A tryptophan on a helix, with a tyrosine beside it, was the landmark of this site on the ASCH domain-containing protein from Vibrio cholerae. Around it lay strand residues, some small and polar and some greasy, and a scatter of charged residues of both signs. The binder was a nanobody, a single antibody domain that meets its target mainly through three loops, CDR1, CDR2 and CDR3. The structures here were modelled, and each verdict came from scoring those models, not from an assay.

Target sequence: DLLLRGEKRASCSLEYWYSQKGELMPQVGHLQVVTNWDGKPICIIEITSVSKCQYNQVSEDFAASEGEGDKSLAWWQEAHRNFFSRECHELGIEFREDMLLVLEHFKVVYH

Starting binder, the first baseline: QVQLVESGGGLVQPGRSLRLSCAASGYSIGDRRMAWYRQAPGKQRELVASIRPYYMANYADSVKGRFTISRDNGKNTVYLQMNSLKPEDTAVYYCNVLGTDYWGQGTQVTVSS

Both chains are numbered sequentially from their first residue, so the binder numbers are not a standard antibody scheme. The landmark pair is Trp17 and Tyr18 of the target. Nearby are the target's Glu23 in a loop, Arg86 and Glu90 on a helix, and the strand residues Ser11 to Ser13 and Val33 to Thr35.

## R32L and Y54N

Against the baseline, the mutant with R32L in CDR1 and Y54N in CDR2 was predicted to lose on affinity. The model could not place the starting binder reliably, nor this mutant, so there were no dependable contacts to compare. R32L swapped a positive side chain for a greasy one, and Y54N swapped an aromatic ring for a small polar group. One inference is that giving up a positive charge was costly near a target surface with several acidic residues. The baseline was unchanged.

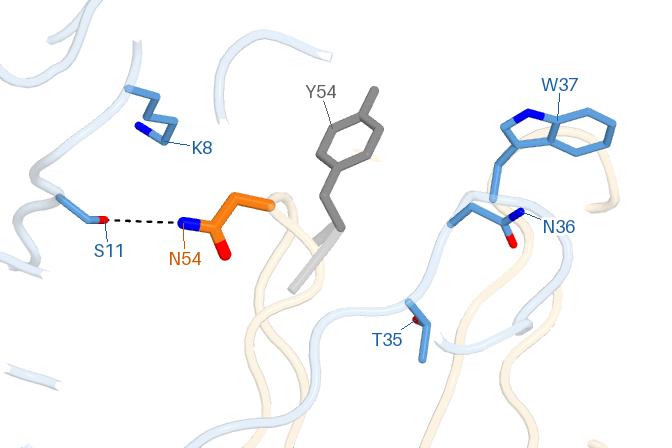
Y54N in close-up, with the old side chain gray, the new one orange and target residues Lys8, Ser11, Thr35, Asn36 and Trp37 blue. Throughout, dashed lines are the polar contacts of just the one model drawn; only those that persist from model to model count as bonds in the text.

## Y54R and L98G

The binder with Y54R in CDR2 and L98G in CDR3 was predicted to be a stronger hit than the baseline. The old contacts were unknown, but the new ones could be read. Arg54 formed a salt bridge with the target's Glu68, although it also sat near the like-charged Lys8. Gly98 made only slight contact with Trp17. The new salt bridge may have helped, but the edits were made together and their shares cannot be separated. Both were carried forward.

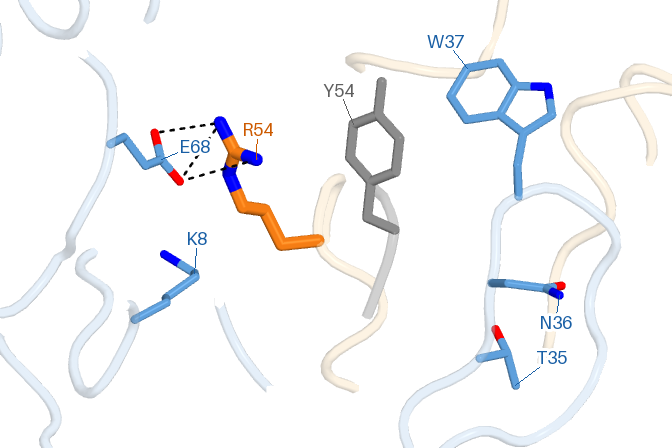
Y54R in close-up, with target residues Lys8, Thr35, Asn36, Trp37 and Glu68.

## Y55F and T100R

Y55F in CDR2 with T100R in CDR3, compared with the baseline, was predicted to enhance affinity for the target. Tyr55 had only brushed Val33, Thr35 and Trp37, whereas Phe55 settled against Ser11 and Val34. Position 100 touched Glu90 both before and after, now with a positive side chain. Elsewhere, Ser50 gained contact with Glu23, Met56 with Gln32, and the backbone of Gly99 hydrogen-bonded to Lys21. Phenylalanine lacks tyrosine's hydroxyl, which plausibly suited it to greasy Val34. Both edits joined the baseline.

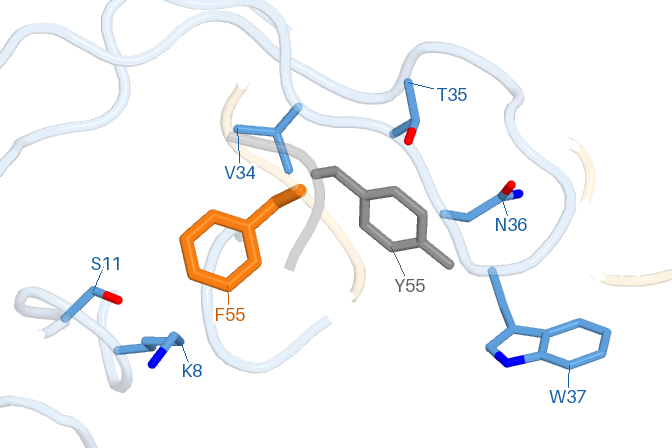
Y55F in close-up, with target residues Lys8, Ser11, Val34, Thr35, Asn36 and Trp37.

## R33P and G98A

Against the baseline, the mutant with R33P in CDR1 and G98A in CDR3 was predicted to lose heavily on affinity. Arg33 had been busy: it hydrogen-bonded to Ser13 and Tyr18, lay against Trp17 and formed a salt bridge with Glu23. Gly98 had made light contact with Trp17, Glu90 and Leu91. The mutant had no dependable pose, so its new contacts are unknown. Proline carries no charge to pair with Glu23, which probably contributed. Neither edit was kept.

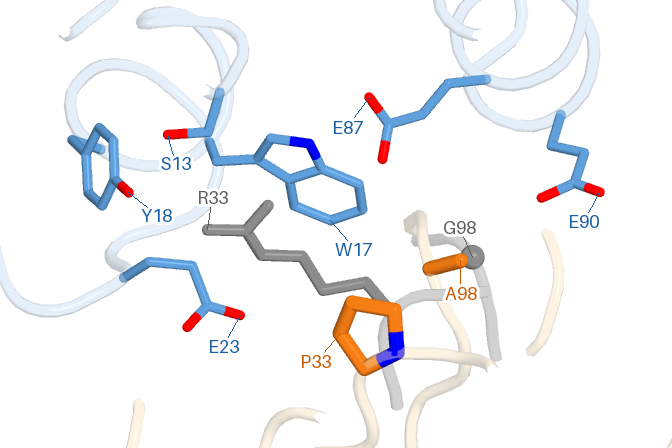
R33P and G98A in close-up, with target residues Ser13, Trp17, Tyr18, Glu23, Glu87 and Glu90.

## D31Y and R52I

The binder with D31Y in CDR1 and R52I in CDR2 was predicted to be a far weaker hit than the baseline. Asp31 had held Arg86 through a salt bridge and a backbone hydrogen bond. Arg52 had hydrogen-bonded to Ser11, Ser13 and the backbone of Cys12, and formed a salt bridge with Glu104. The model gave no reliable placement for either replacement. Tyrosine and isoleucine are both uncharged, so the likely cost was two lost charge pairs. The baseline stood.

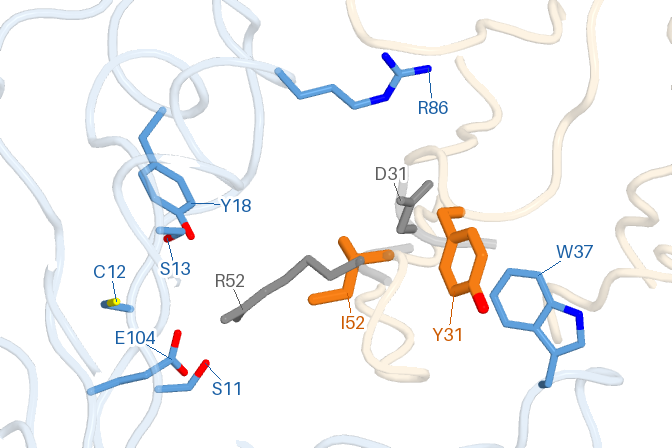
D31Y and R52I in close-up, with target residues Ser11, Cys12, Ser13, Tyr18, Trp37, Arg86 and Glu104.

## R33S and A57L

R33S in CDR1 with A57L in CDR2, compared with the baseline, was predicted to reduce affinity for the target sharply. The first edit removed the arginine that bonded with Ser13, Tyr18 and Glu23. The second enlarged an alanine that had only skimmed Gln32. The mutant's pose was too uncertain to show what replaced these contacts. Serine can hydrogen-bond but cannot form a salt bridge with Glu23, a plausible part of the loss. The baseline did not move.

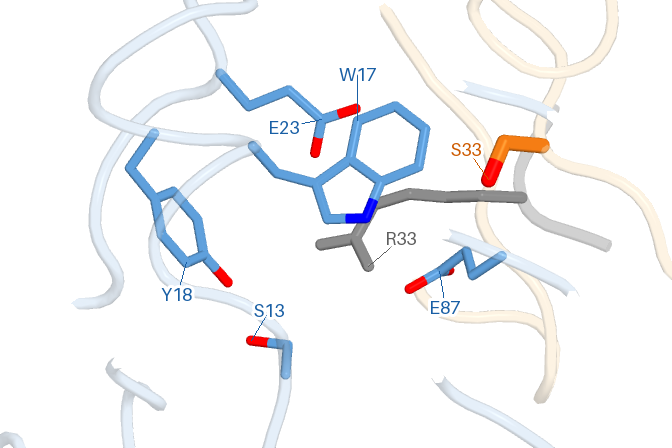
R33S in close-up, with target residues Ser13, Trp17, Tyr18, Glu23 and Glu87.

## R32G and F55G

Against the baseline, the mutant with R32G in CDR1 and F55G in CDR2 was predicted to lose on affinity by a wide margin. Arg32 had formed a salt bridge with Glu90 and lain against both Glu90 and Arg86, tolerating the like charge of the latter. Phe55 had rested on Ser11 and Val34. No trustworthy pose came back. Glycine offers neither a charge nor a ring, so both anchors were probably lost, though the pairing hides which mattered more. The edits were dropped.

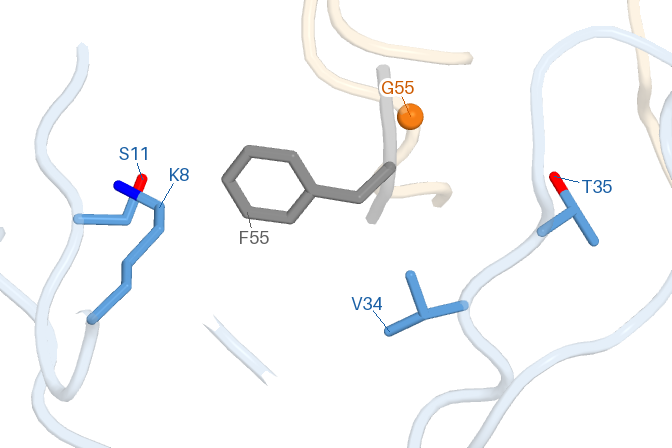
F55G in close-up, with target residues Lys8, Ser11, Val34 and Thr35.

## R33Q and F55L

The binder with R33Q in CDR1 and F55L in CDR2 was predicted to be a much weaker hit than the baseline. Arg33 gave up its place among Ser13, Trp17, Tyr18 and Glu23, while Phe55 gave up its contact with Ser11 and Val34. The new side chains could not be located with confidence. Glutamine is polar but neutral, so the missing charge opposite Glu23 is a reasonable suspect; the effect of leucine alone remains unknown. The baseline was retained.

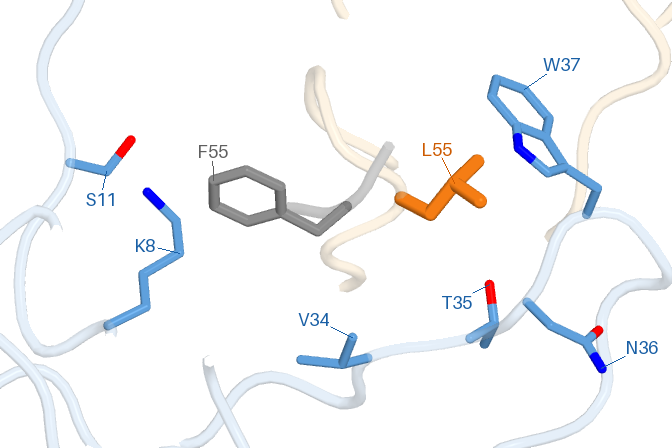
F55L in close-up, with target residues Lys8, Ser11, Val34, Thr35, Asn36 and Trp37.

## P53G and Y59H

P53G with Y59H, both in CDR2, compared with the baseline, was predicted to reduce affinity for the target by a large amount. Pro53 had lain against Phe83, and Gly53 found no lasting contact. Position 59 grazed Leu24 before and after. Arg100 gained a salt bridge with Glu90, but the backbone bond from Asp31 to Arg86, the contact of Ser50 with Glu23 and the bond from Arg52 to Ser11 all disappeared. These scattered losses may have outweighed the new charge pair. The baseline stayed put.

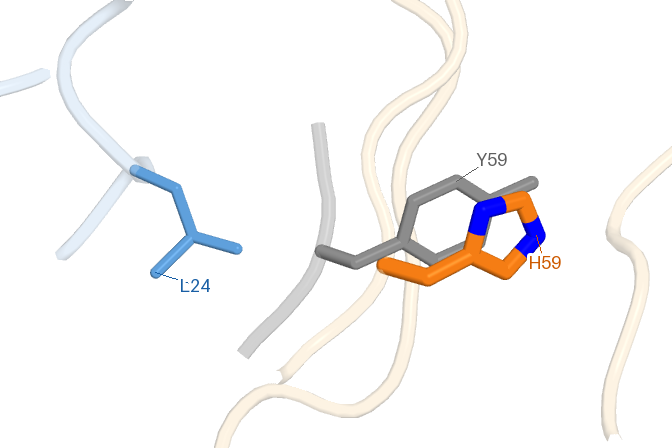
Y59H in close-up, with target residue Leu24.

## N58H and G98D

Against the baseline, the mutant with N58H in CDR2 and G98D in CDR3 was predicted to lose on affinity, and badly. The side chain of Asn58 had hydrogen-bonded to the backbone of Leu24 and touched Glu23. Gly98 had sat lightly by Trp17, Glu90 and Leu91. The mutant's own contacts could not be read. Asp98 would have brought a negative charge close to Glu90, a likely source of repulsion, but N58H may also have contributed. Neither edit went forward.

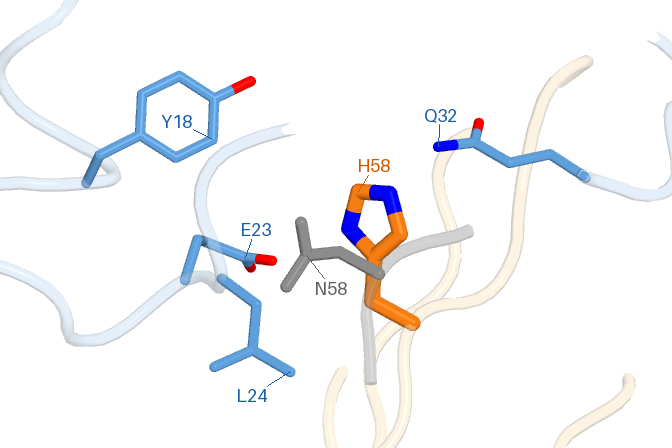
N58H in close-up, with target residues Tyr18, Glu23, Leu24 and Gln32.

## F55Y and G98K

The binder with F55Y in CDR2 and G98K in CDR3 was predicted to be a weaker hit than the baseline. Tyr55 left Ser11 and Val34 for Thr35, Asn36 and Trp37. Lys98 gained hydrogen bonds with Lys21 and contact with Glu23, and Arg33 added a salt bridge with Glu87. Against that, Asp31 lost both its backbone bond and its salt bridge to Arg86, and Arg32 came away from Arg86. The broken Asp31–Arg86 charge pair may explain the drop. The baseline held.

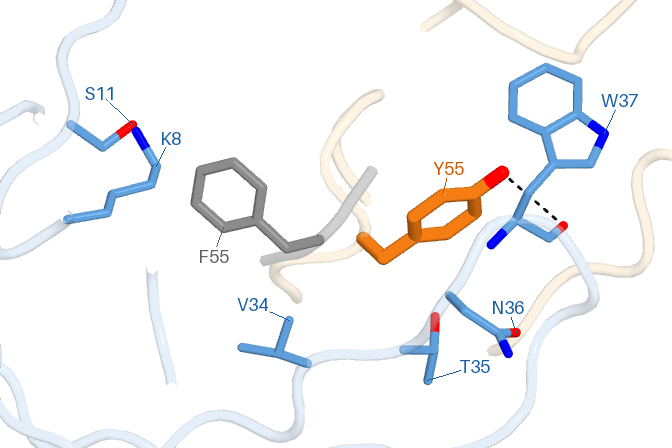
F55Y in close-up, with target residues Lys8, Ser11, Val34, Thr35, Asn36 and Trp37.

## R32D and F55M

R32D in CDR1 with F55M in CDR2, compared with the baseline, was predicted to reduce affinity for the target greatly. Arg32 had paired with Glu90, and Phe55 had covered Ser11 and Val34. The model did not settle on a pose for the mutant. R32D reversed the charge, so aspartate would probably have been repelled by Glu90. Methionine is greasy but not aromatic, and its own effect cannot be separated here. Both edits were set aside.

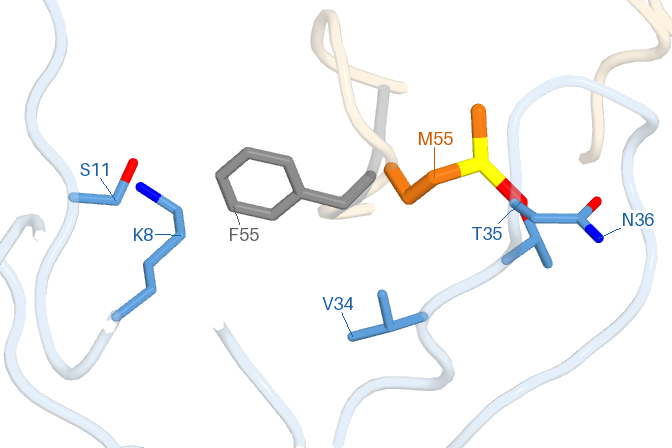
F55M in close-up, with target residues Lys8, Ser11, Val34, Thr35 and Asn36.

## M56I

Against the baseline, the M56I mutant, a single edit in CDR2, was predicted to lose heavily on affinity. Met56 had reached Gln32, Ile45 and Phe106; Ile56 kept only Gln32. Phe55 gained a backbone-to-backbone hydrogen bond with Thr35, and Asn58 bonded to Gln32 instead of the Leu24 backbone. Ser50 lost Glu23, and Arg52 lost its bond to Ser11. The weaker hold on Glu23 and Leu24 may have been the main cost. The methionine remained in the baseline.

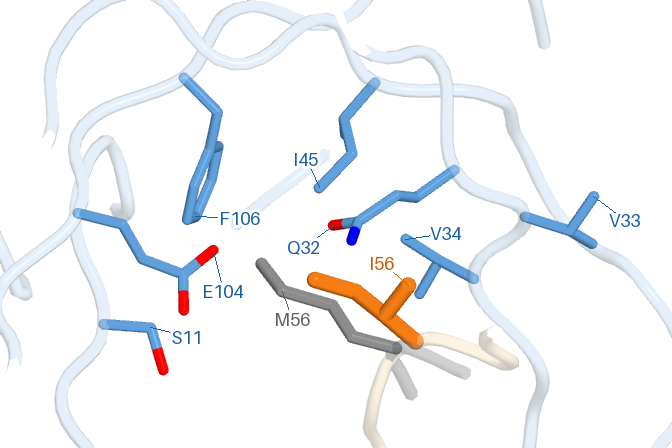
M56I in close-up, with target residues Ser11, Gln32, Val33, Val34, Ile45, Glu104 and Phe106.

## P53N and M56G

The binder with P53N and M56G, both in CDR2, was predicted to be a stronger hit than the baseline. Asn53 lost Pro53's contact with Phe83, which Asp31 now touched instead. Gly56 gave up the methionine's contacts with Ile45 and Phe106, but its backbone hydrogen-bonded to Gln32. Arg54 gained contact with Thr35 and Asn36, while the Asp31 backbone bond to Arg86 and the Arg52 bond to Ser11 were lost. The new contacts around Gln32 to Asn36 may have compensated. Both edits entered the baseline.

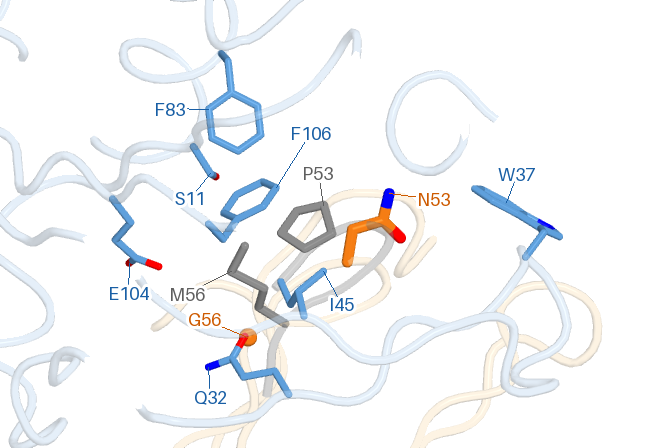
P53N and M56G in close-up, with target residues Ser11, Gln32, Trp37, Ile45, Phe83, Glu104 and Phe106.

## Y27V

Y27V, a single edit in CDR1, compared with the baseline, was predicted to enhance affinity for the target. Tyr27 had hydrogen-bonded to Glu90, and Val27 made no lasting contact. Elsewhere, the Asp31 backbone bond to Arg86 and the Arg52 bond to Ser11 returned, and the side chain of Asn73 bonded to the backbone of Trp37. Contacts with Phe83 and Phe106 were lost. The recovered polar contacts may account for the gain, but they do not show how position 27 brought it about. Val27 was carried forward.

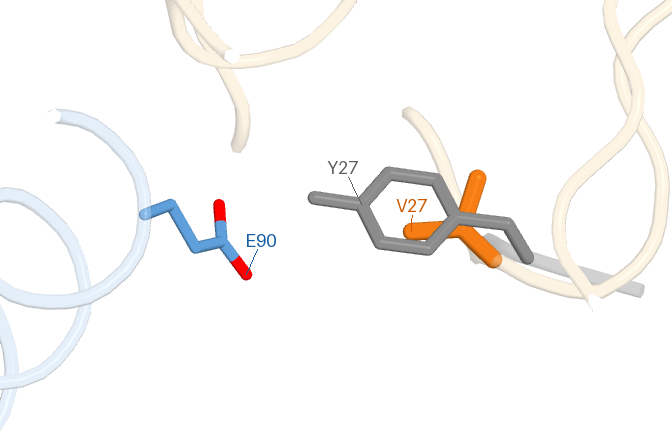
Y27V in close-up, with target residue Glu90.

## R33S and Y59K

Against the baseline, the mutant with R33S in CDR1 and Y59K in CDR2 was predicted to lose on affinity by a large margin. Arg33 still bonded to Ser13 and Tyr18 and paired with Glu23 in the baseline, while Tyr59 merely skimmed Leu24. The replacements had no dependable placement. Neutral serine could not restore the charge pair with Glu23, a likely factor, though Y59K was never tested alone. The baseline was left as it was.

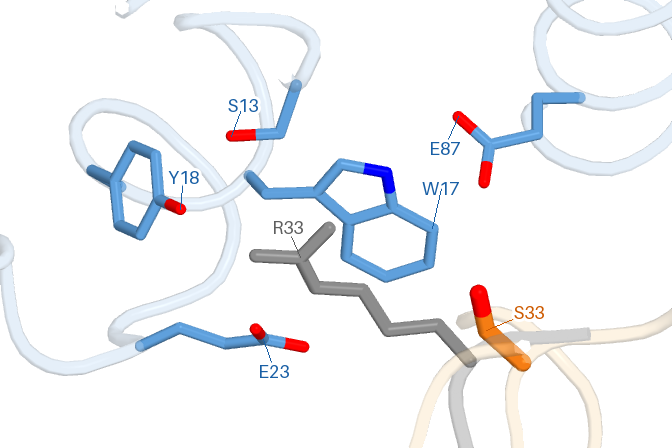
R33S in close-up, with target residues Ser13, Trp17, Tyr18, Glu23 and Glu87.

## The final design

The overall best was the Y27V mutant, which also carried P53N, Y54R, Y55F, M56G, L98G and T100R. It was predicted to bind far better than the starting binder, with a confidently modelled interface.

Final binder: QVQLVESGGGLVQPGRSLRLSCAASGVSIGDRRMAWYRQAPGKQRELVASIRNRFGANYADSVKGRFTISRDNGKNTVYLQMNSLKPEDTAVYYCNVGGRDYWGQGTQVTVSS

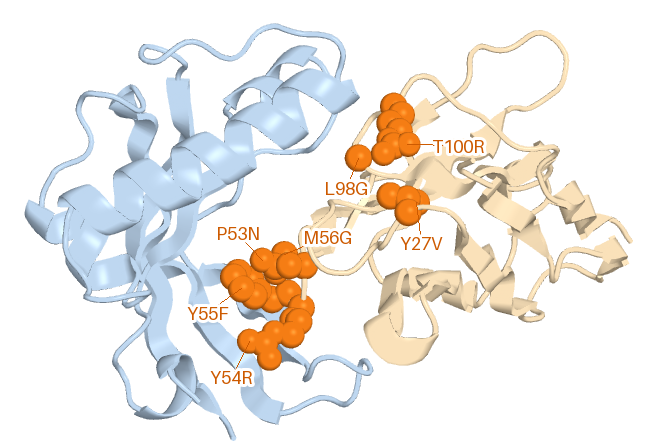
The whole final complex, with the target pale blue, the binder pale orange and the side chains that differ from the start shown as orange spheres.

## What this target wants from a binder

The predictions favor a binder that matches the target's charges. In CDR1, Asp31 pairs with Arg86, Arg32 with Glu90 and Arg33 with Glu23. In CDR2, Arg52 pairs with Glu104 and Arg54 with Asp1; in CDR3, Arg100 joins Arg32 at Glu90. Every replacement tried at 31, 32, 33 or 52 was predicted to weaken binding, but always alongside a second edit, so the evidence for each position is strong only in combination.

Position 55 favors phenylalanine, which lies on Val34 and Ile45. Glycine, leucine, methionine and tyrosine all fared worse there, again in pairs. Position 56 favors glycine, whose backbone bonds to Gln32, although it arrived with P53N; isoleucine, tested alone, is best avoided. Asn58 is worth keeping for its bond to the Leu24 backbone, and glycine at 98 did better than alanine, aspartate or lysine, with the same caution about paired edits.

Position 27 does not need tyrosine's bond to Glu90, since valine alone did better. Nor does contact with Phe83 at position 53 look essential: glycine and asparagine both lost it, yet their mutants went opposite ways. The broad advice is to keep the charge pairs and the aromatic ring at 55, and to be wary of neutral or charge-reversed replacements in CDR1.